Mutating a Minibinder Against an Actinomycete Nitroreductase

The target was a nitroreductase from Actinomycetes.

Target sequence: MSGPPAAARQFNRVAIRLAGHRWFPLWAVVHHRGRRSGTEYTTPVAVIATDSTFVIGLPWGRGTDWVRNVRAAGGCTVLWKGAAHECTEPTFVGKDVALAAANGMIRRVLERQDFSGGFLQLTHRPAP

Starting binder sequence: DPEEALKKFRKNPEGRKLIKEFFKVAEKLIEILKKLAAKGDEEAKKALNHYEQWYFLVYEAYIKQ

The predicted pose of the binder on its target:
């Protein structure tokens, strides 16, 4: 049965304590709501941030529960660097968008590898 | 700047503890993904690529610097 292995859940339990911290910008927390239950969930994610977007790597692909929840709601709240950001416009994007968003060290890593799982882009400030 | 932010986090005792725990669980995940990838699990191969790269970023920013 596919889906993240138990080790990924264990990783996330630790990562959630770092994600969103004011001094740990490489991981953020996605707050999302179950499509049927309405239950709120949190998922720590590796993230590239710009002034107006978050570009989130999808190691397990487009079909995970958190991705489906965010797309169904048309948005989510993202905790990044100690602040909550209201996000909208979830859009699947490719490596080219992630590279354009990235700088320095992150860009060098992205250039070396093929991220076949893709990325989810979120807008974290509504257009005026 | 990720490097500068991680340096501040590294100077915090609780931050150092959390970073060590992060590396520990990341290494366990990577090890499991490597075993699955060796058996031909294509989803594991893709996930491994992601986690190894982000692990490398944190390691270079926190440990090697």
């Amino acid at each position: 049965m596919s889906g993240p292995p138990a080790a990924a859940r264990q990783f996330n339990r630790v990562a959630i304590r770092l994600a969103g911290h004011r001094w740990f910008p490489l991981w953020a927390v996605v707050h999302h709501r179950g499509r049927r239950s309405g239950t709120e969930y949190t998922t720590p994610v590796a993230v590239i941030a710009t002034d107006s977007t978050f570009v989130i790597g999808l190691p397990w692909g487009r079909g995970t529960d958190w991705v489906r929840n965010v797309r169904a709601a048309g948005g989510c709240t993202v905790l990044w660097k100690g602040a909550a950001h209201e996000c909208t416009e979830p859009t699947f994007v490719g490596k080219d968008v992630a590279l354009a968003a990235a700088n320095g060290m992150i860009r060098r890593v992205l250039e070396r590898q093929d991220f076949s799982g893709g990325f989810l882009q979120l807008t974290h400030r509504p257009a005026p | 700047d990720p490097e500068e932010a991680l340096k501040k986090f590294r100077k915090n005792p609780e931050g150092r503890k959390l970073i060590k725990e992060f590396f520990k669980v990341a290494e366990k995940l990577i090890e499991i993904l490597k075993k699955l990838a060796a058996k031909g699990d294509e989803e594991a191969k893709k996930a491994l690529n992601h986690y190894e790269q982000w692990y490398f970023l944190v390691y270079e920013a926190y440990i090697k610097q």

All complexes described here were computer models, and every binding outcome was predicted from them rather than measured.

The first variant, A5→I, K46→R and Y51→M, ranked far worse than the starting binder. Y51, in the third helix, had rested against target F11, P59 and W60 and hydrogen-bonded to W60. Methionine lacks both ring and hydroxyl, a plausible cost. Binder A5 had touched target W23 and P25, while K46 was peripheral. The variant could not be placed reliably, so the cause remained uncertain.

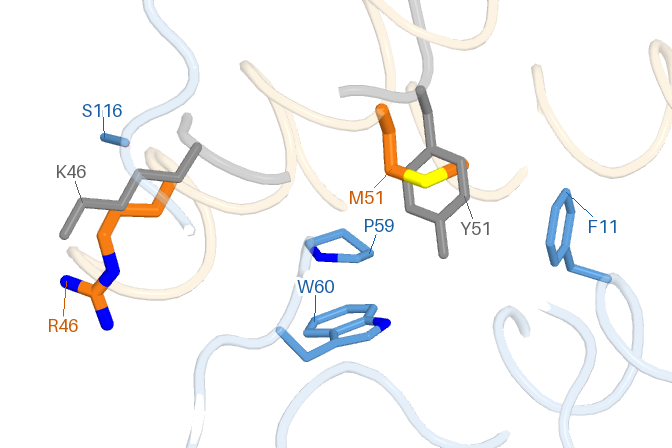
Y51→M and K46→R near target F11, P59, W60 and S116, with old side chains gray, new ones orange and target residues blue. In every panel, a dashed line is a polar contact in that particular model; a bond that most other predictions lack is treated as absent in the text.

A5→D with Q53→N was superior by the score and became the template, the best design so far and the basis for further mutations. In the first helix, D5 kept alanine's contacts and added a salt bridge to target K81. The shorter N53 still met target Q113 and F115 but lost V109 and the hydrogen bond to Q113. The new charge pair seemed the likelier benefit.

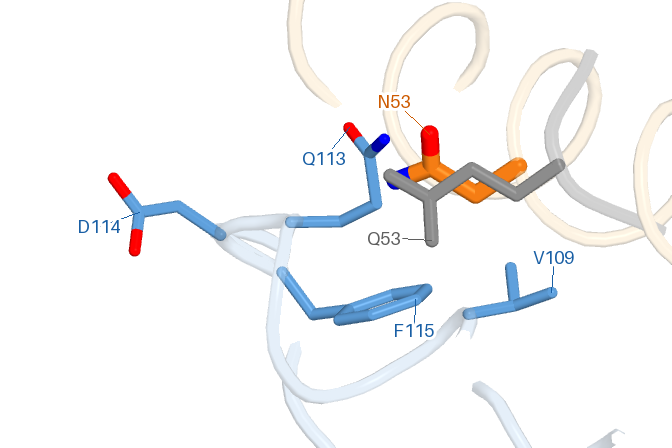
Q53→N beside target V109, Q113, D114 and F115.

K46→T with N53→Q ranked about level with the template and was not kept. T46 reached target W60, and the restored glutamine bonded to the backbone of target D114 as binder N49 lost its own bond there. Position 53 apparently accepted either amide.

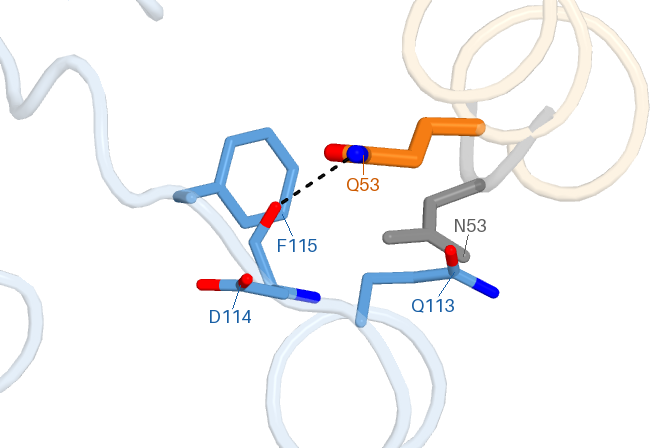
N53→Q beside target Q113, D114 and F115.

The pair L6→Y and A61→W was predicted to be harmless but no improvement, leaving the template unchanged. Binder L6 had lain against target F24 and P25, whereas tyrosine found no steady partner. The large W61, in the third helix, covered those residues along with L26 and M105, so one hydrophobic contact may have replaced another.

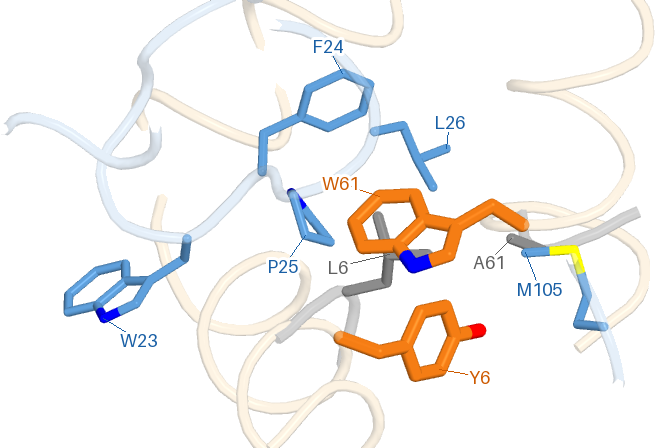
A61→W and L6→Y with target W23, F24, P25, L26 and M105.

Together, D5→S, I19→L and W54→P were computed to be highly unfavorable. Serine gave up the salt bridge to target K81, and L19 lost target F24. Binder W54 had spanned target W27, A46 and I48, of which proline reached only A46. Proline also lacks the backbone hydrogen a helix needs and may have distorted the third helix.

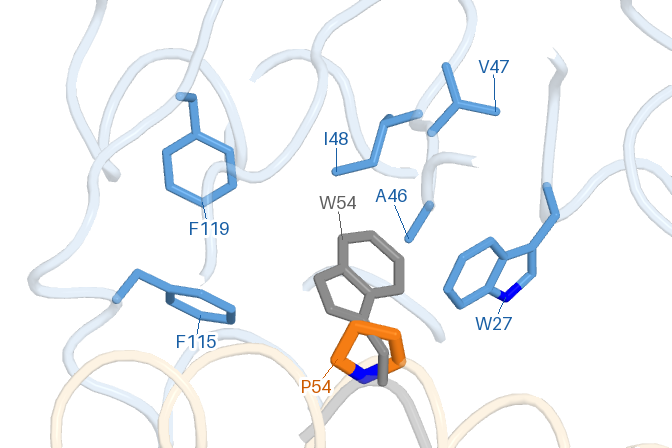
W54→P among target W27, A46, I48 and F115.

The variant carrying H50→Y, N53→Y and L57→V ranked worse. Both tyrosines found partners, including target P59, but binder H50's hydrogen bond to the target backbone at G118 was exchanged for one at P44. L57 had nestled against target M105, I106 and V109, while the shorter valine only grazed the surface. The new rings perhaps could not offset that loss.

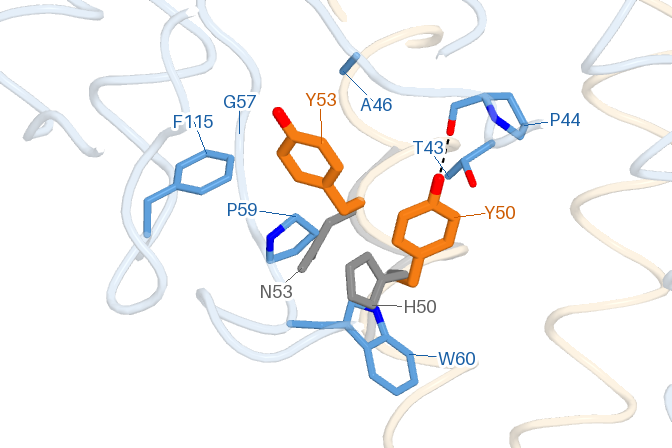
H50→Y and N53→Y near target P44, A46, P59, W60 and F115, with the old binder laid onto the new pose.

D5→V with L18→E was far inferior by the score. No dependable complex emerged, leaving only the old contacts as clues. Valine could not preserve a salt bridge to target K81. Binder L18, in the second helix, had leaned on R17 and L18 of the target, and glutamate probably suited that partly nonpolar site poorly.

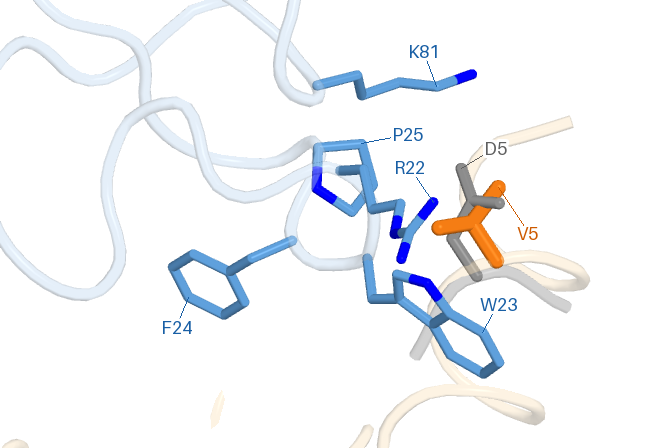
D5→V with target W23, P25 and K81.

P2→R and K8→Y together were computed to be neutral and were not adopted. Near the binder's start, arginine lost proline's contact with target I106 and only brushed M105. Y8 retained lysine's contact with target W23 and added H21. These small changes may have balanced out.

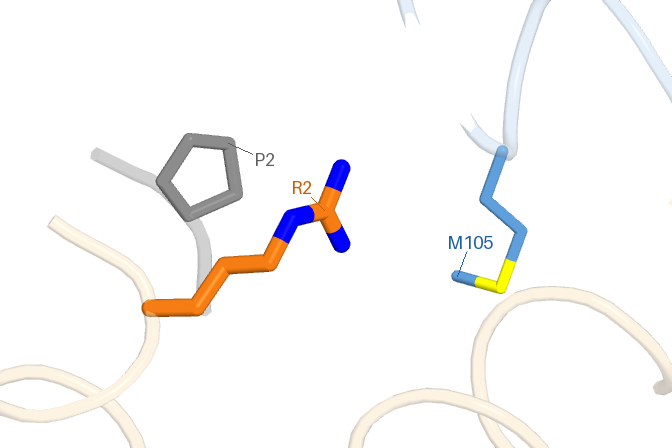
P2→R near target M105, with the old binder laid onto the new pose.

Combining F9→Y, K46→T and N49→Y was predicted to be very harmful. In the first helix, F9 had fitted among target L18, H21, W23 and F24. Tyrosine lost the L18 contact, perhaps because its hydroxyl was unwelcome in so hydrophobic a site. Y49 also forfeited asparagine's hydrogen bonds to the target backbone at D114 and S116, while T46 stayed marginal.

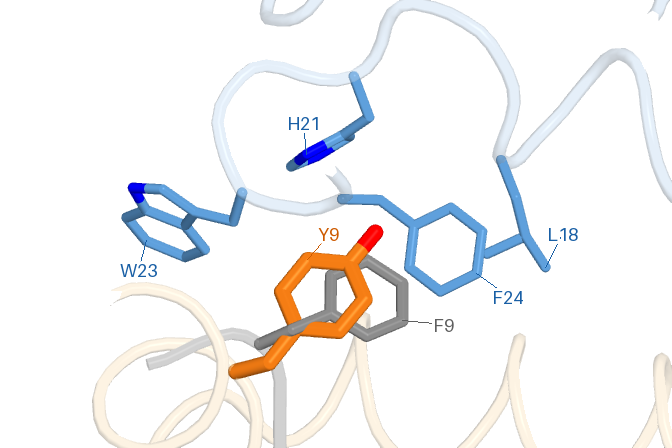
F9→Y among target L18, H21, W23 and F24.

F9→A with L57→F ranked far worse. Of binder F9's four target partners, alanine retained only W23. F57 kept leucine's contacts and added target L26, so the missing ring at position 9 was the more evident liability, although neither mutation was tested alone.

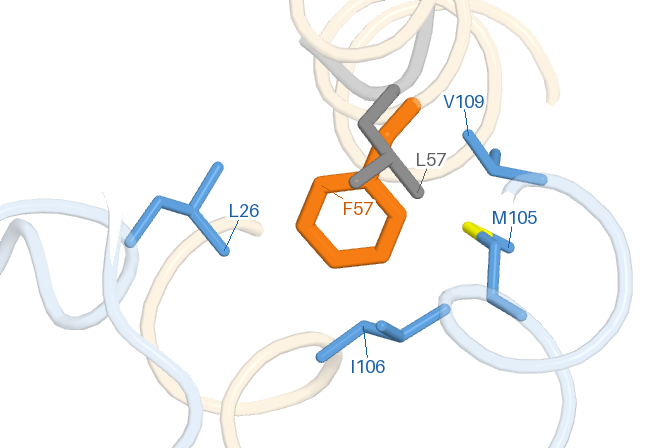
L57→F against target L26, M105, I106 and V109.

The mutations K8→I and E21→I were jointly computed to be strongly unfavorable. I8 still touched target W23, as lysine had. In the second helix, however, E21's salt bridge to target R17 gave way to a nonpolar contact with V14, suggesting that the charge pair was worth more than the added packing.

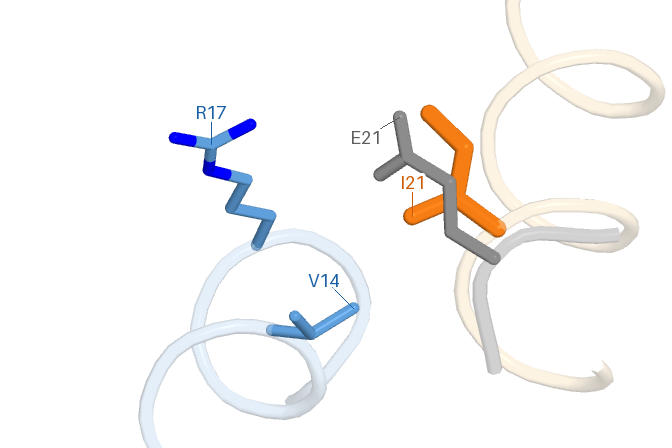
E21→I beside target V14 and R17.

The variant with N12→D, W54→K and L57→E ranked better and became the template. In the binder's loop, N12 had scarcely reached the target, whereas D12 hydrogen-bonded to its H21. K54 lay against target F11 and W27, giving up A46 and I48; lysine's long hydrocarbon stem can pack along aromatic rings. E57 lost target M105 and I106 but kept V109 and formed hydrogen bonds to W27 and Q113. Satisfying these polar groups may have outweighed the lost hydrophobic bulk, but the gain could be assigned only to the three mutations together.

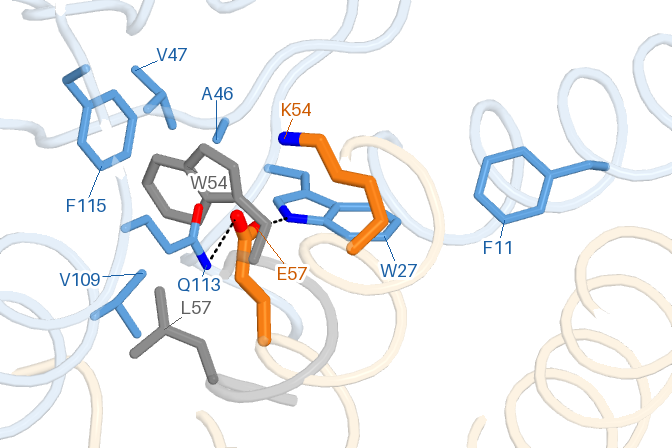
W54→K and L57→E with target F11, W27, A46, V109 and Q113.

P2→N, L36→K and H50→F left the ranking essentially unchanged and were not carried forward. N2 touched target P25 as proline had, and F50 matched histidine's packing on target P59 and W60. K36 largely lost leucine's contact with target P4, which appeared dispensable.

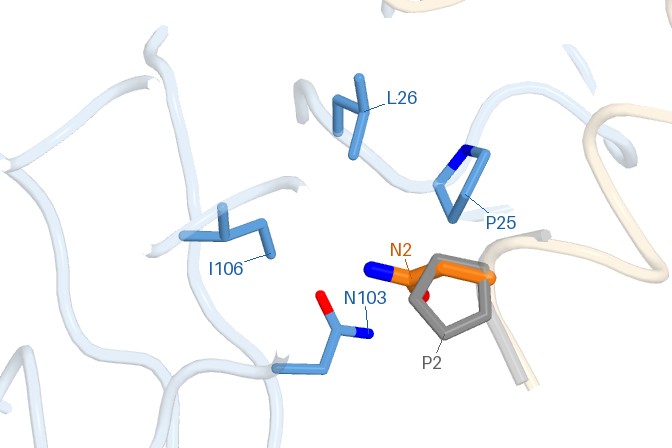
P2→N near target P25, L26, N103 and I106.

A variant bearing K8→R, L29→E and Y51→G was predicted to be severely harmful. R8 preserved the contact with target W23, but the other mutations both affected the surroundings of target F11. Glutamate put a charge where L29 had covered target A7, A8 and F11, and glycine, a poor helix former, removed the ring that had met F11. Binder V25 lost that partner too, consistent with a disrupted hydrophobic cluster.

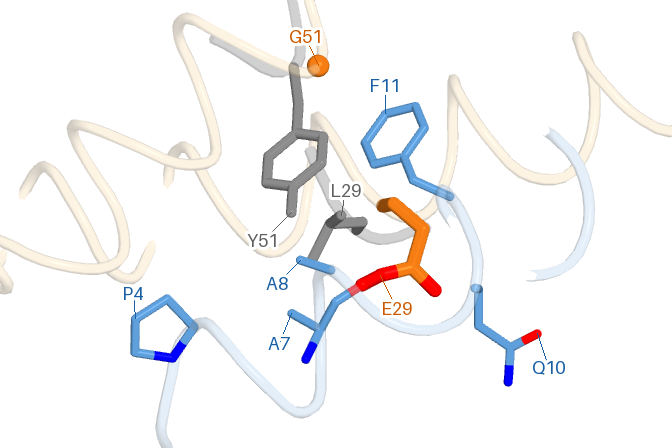
L29→E and Y51→G near target A7, A8, Q10 and F11.

L6→F with H50→F was equivalent by the score, so the template stood. F6 kept target F24, P25 and M105 and added L26, while F50 again rested on target P59 and W60. Elsewhere, a salt bridge formed between binder E14 and target R17 as one between binder E60 and target R108 disappeared. Both positions seemed to tolerate phenylalanine.

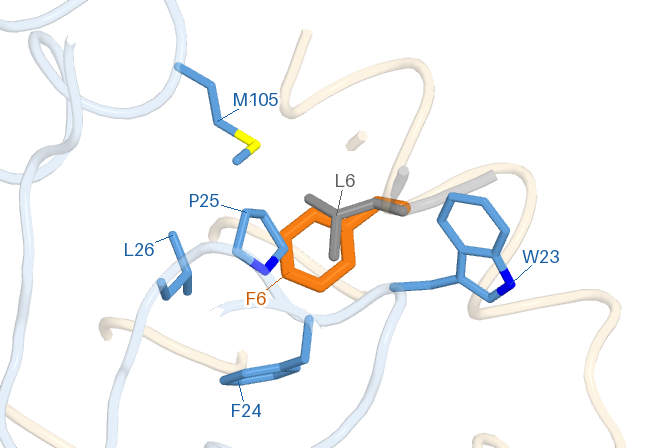
L6→F against target F24, P25, L26 and M105.

With D5→L, L18→Y and K28→I, the binder ranked far worse. Its placement was too uncertain to reveal new contacts. Leucine removed the charge that paired with target K81, and tyrosine may have been too bulky beside target R17 and L18. Binder K28 had only skimmed target Q10.

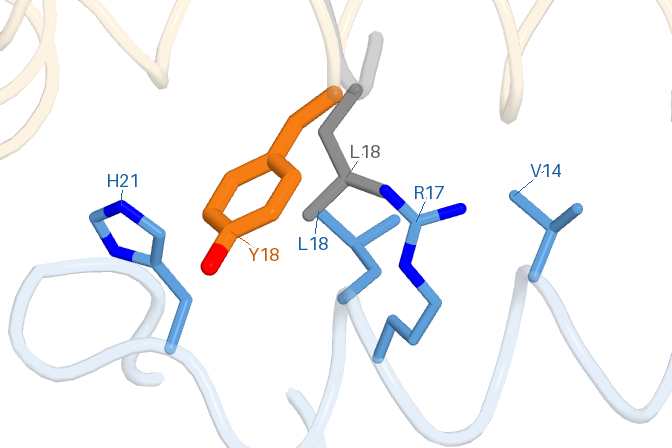
Binder L18→Y near target V14, R17, L18 and H21, with the variant laid onto the earlier design's pose.

F9→P, L29→V and E57→L were computed to be very unfavorable in combination. Proline kept only target W23 from F9's site and probably strained the first helix. The smaller V29 lost target A8. Restoring L57 preserved contact with target V109 and added L26 but removed the hydrogen bonds to W27 and Q113. Any of these losses could have contributed.

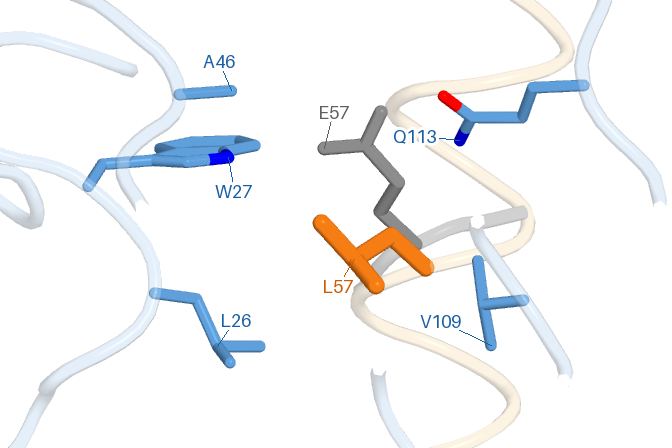
E57→L among target L26, W27, V109 and Q113.

The best design overall carried A5→D, N12→D, Q53→N, W54→K and L57→E, and it ranked far better than the starting binder, with a confidently modeled interface.

Final binder sequence: DPEEDLKKFRKDPEGRKLIKEFFKVAEKLIEILKKLAAKGDEEAKKALNHYENKYFEVYEAYIKQ

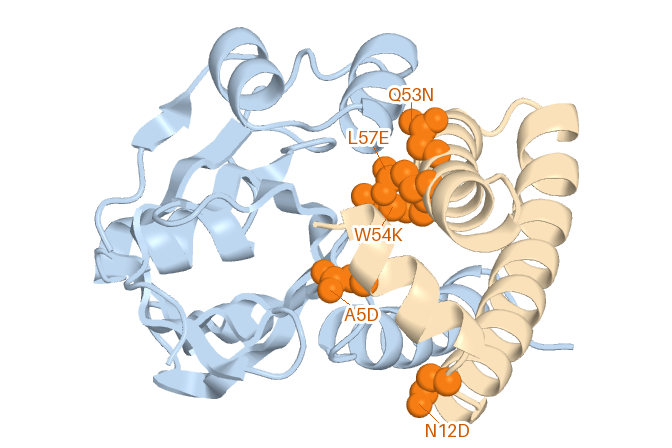
The final complex, with the target pale blue, the binder pale orange and side chains that differ from the start as orange spheres.

Against this target, the predictions favored two hydrophobic anchors, although both were inferred from combined mutations. One was phenylalanine at binder position 9, seated among target L18, H21, W23 and F24, with the binder's own L18 covering target R17 and L18. The other was the cluster of binder F22, V25, A26, L29 and Y51 around target F11.

Around these anchors, the favored design placed acidic side chains at binder positions 5 and 21 to pair with target K81 and R17, and hydrogen-bond acceptors at 12 and 57 to meet target H21, W27 and Q113, alongside lysine at 54. Binder positions 2, 6 and 61 were more forgiving, 50 accepted histidine or phenylalanine, and 53 took either amide. The predictions argued against replacing F9, putting charge or extra bulk at 18, stripping or charging the cluster around target F11, removing the acids at 5 and 21, and introducing proline or glycine into the contacting helices.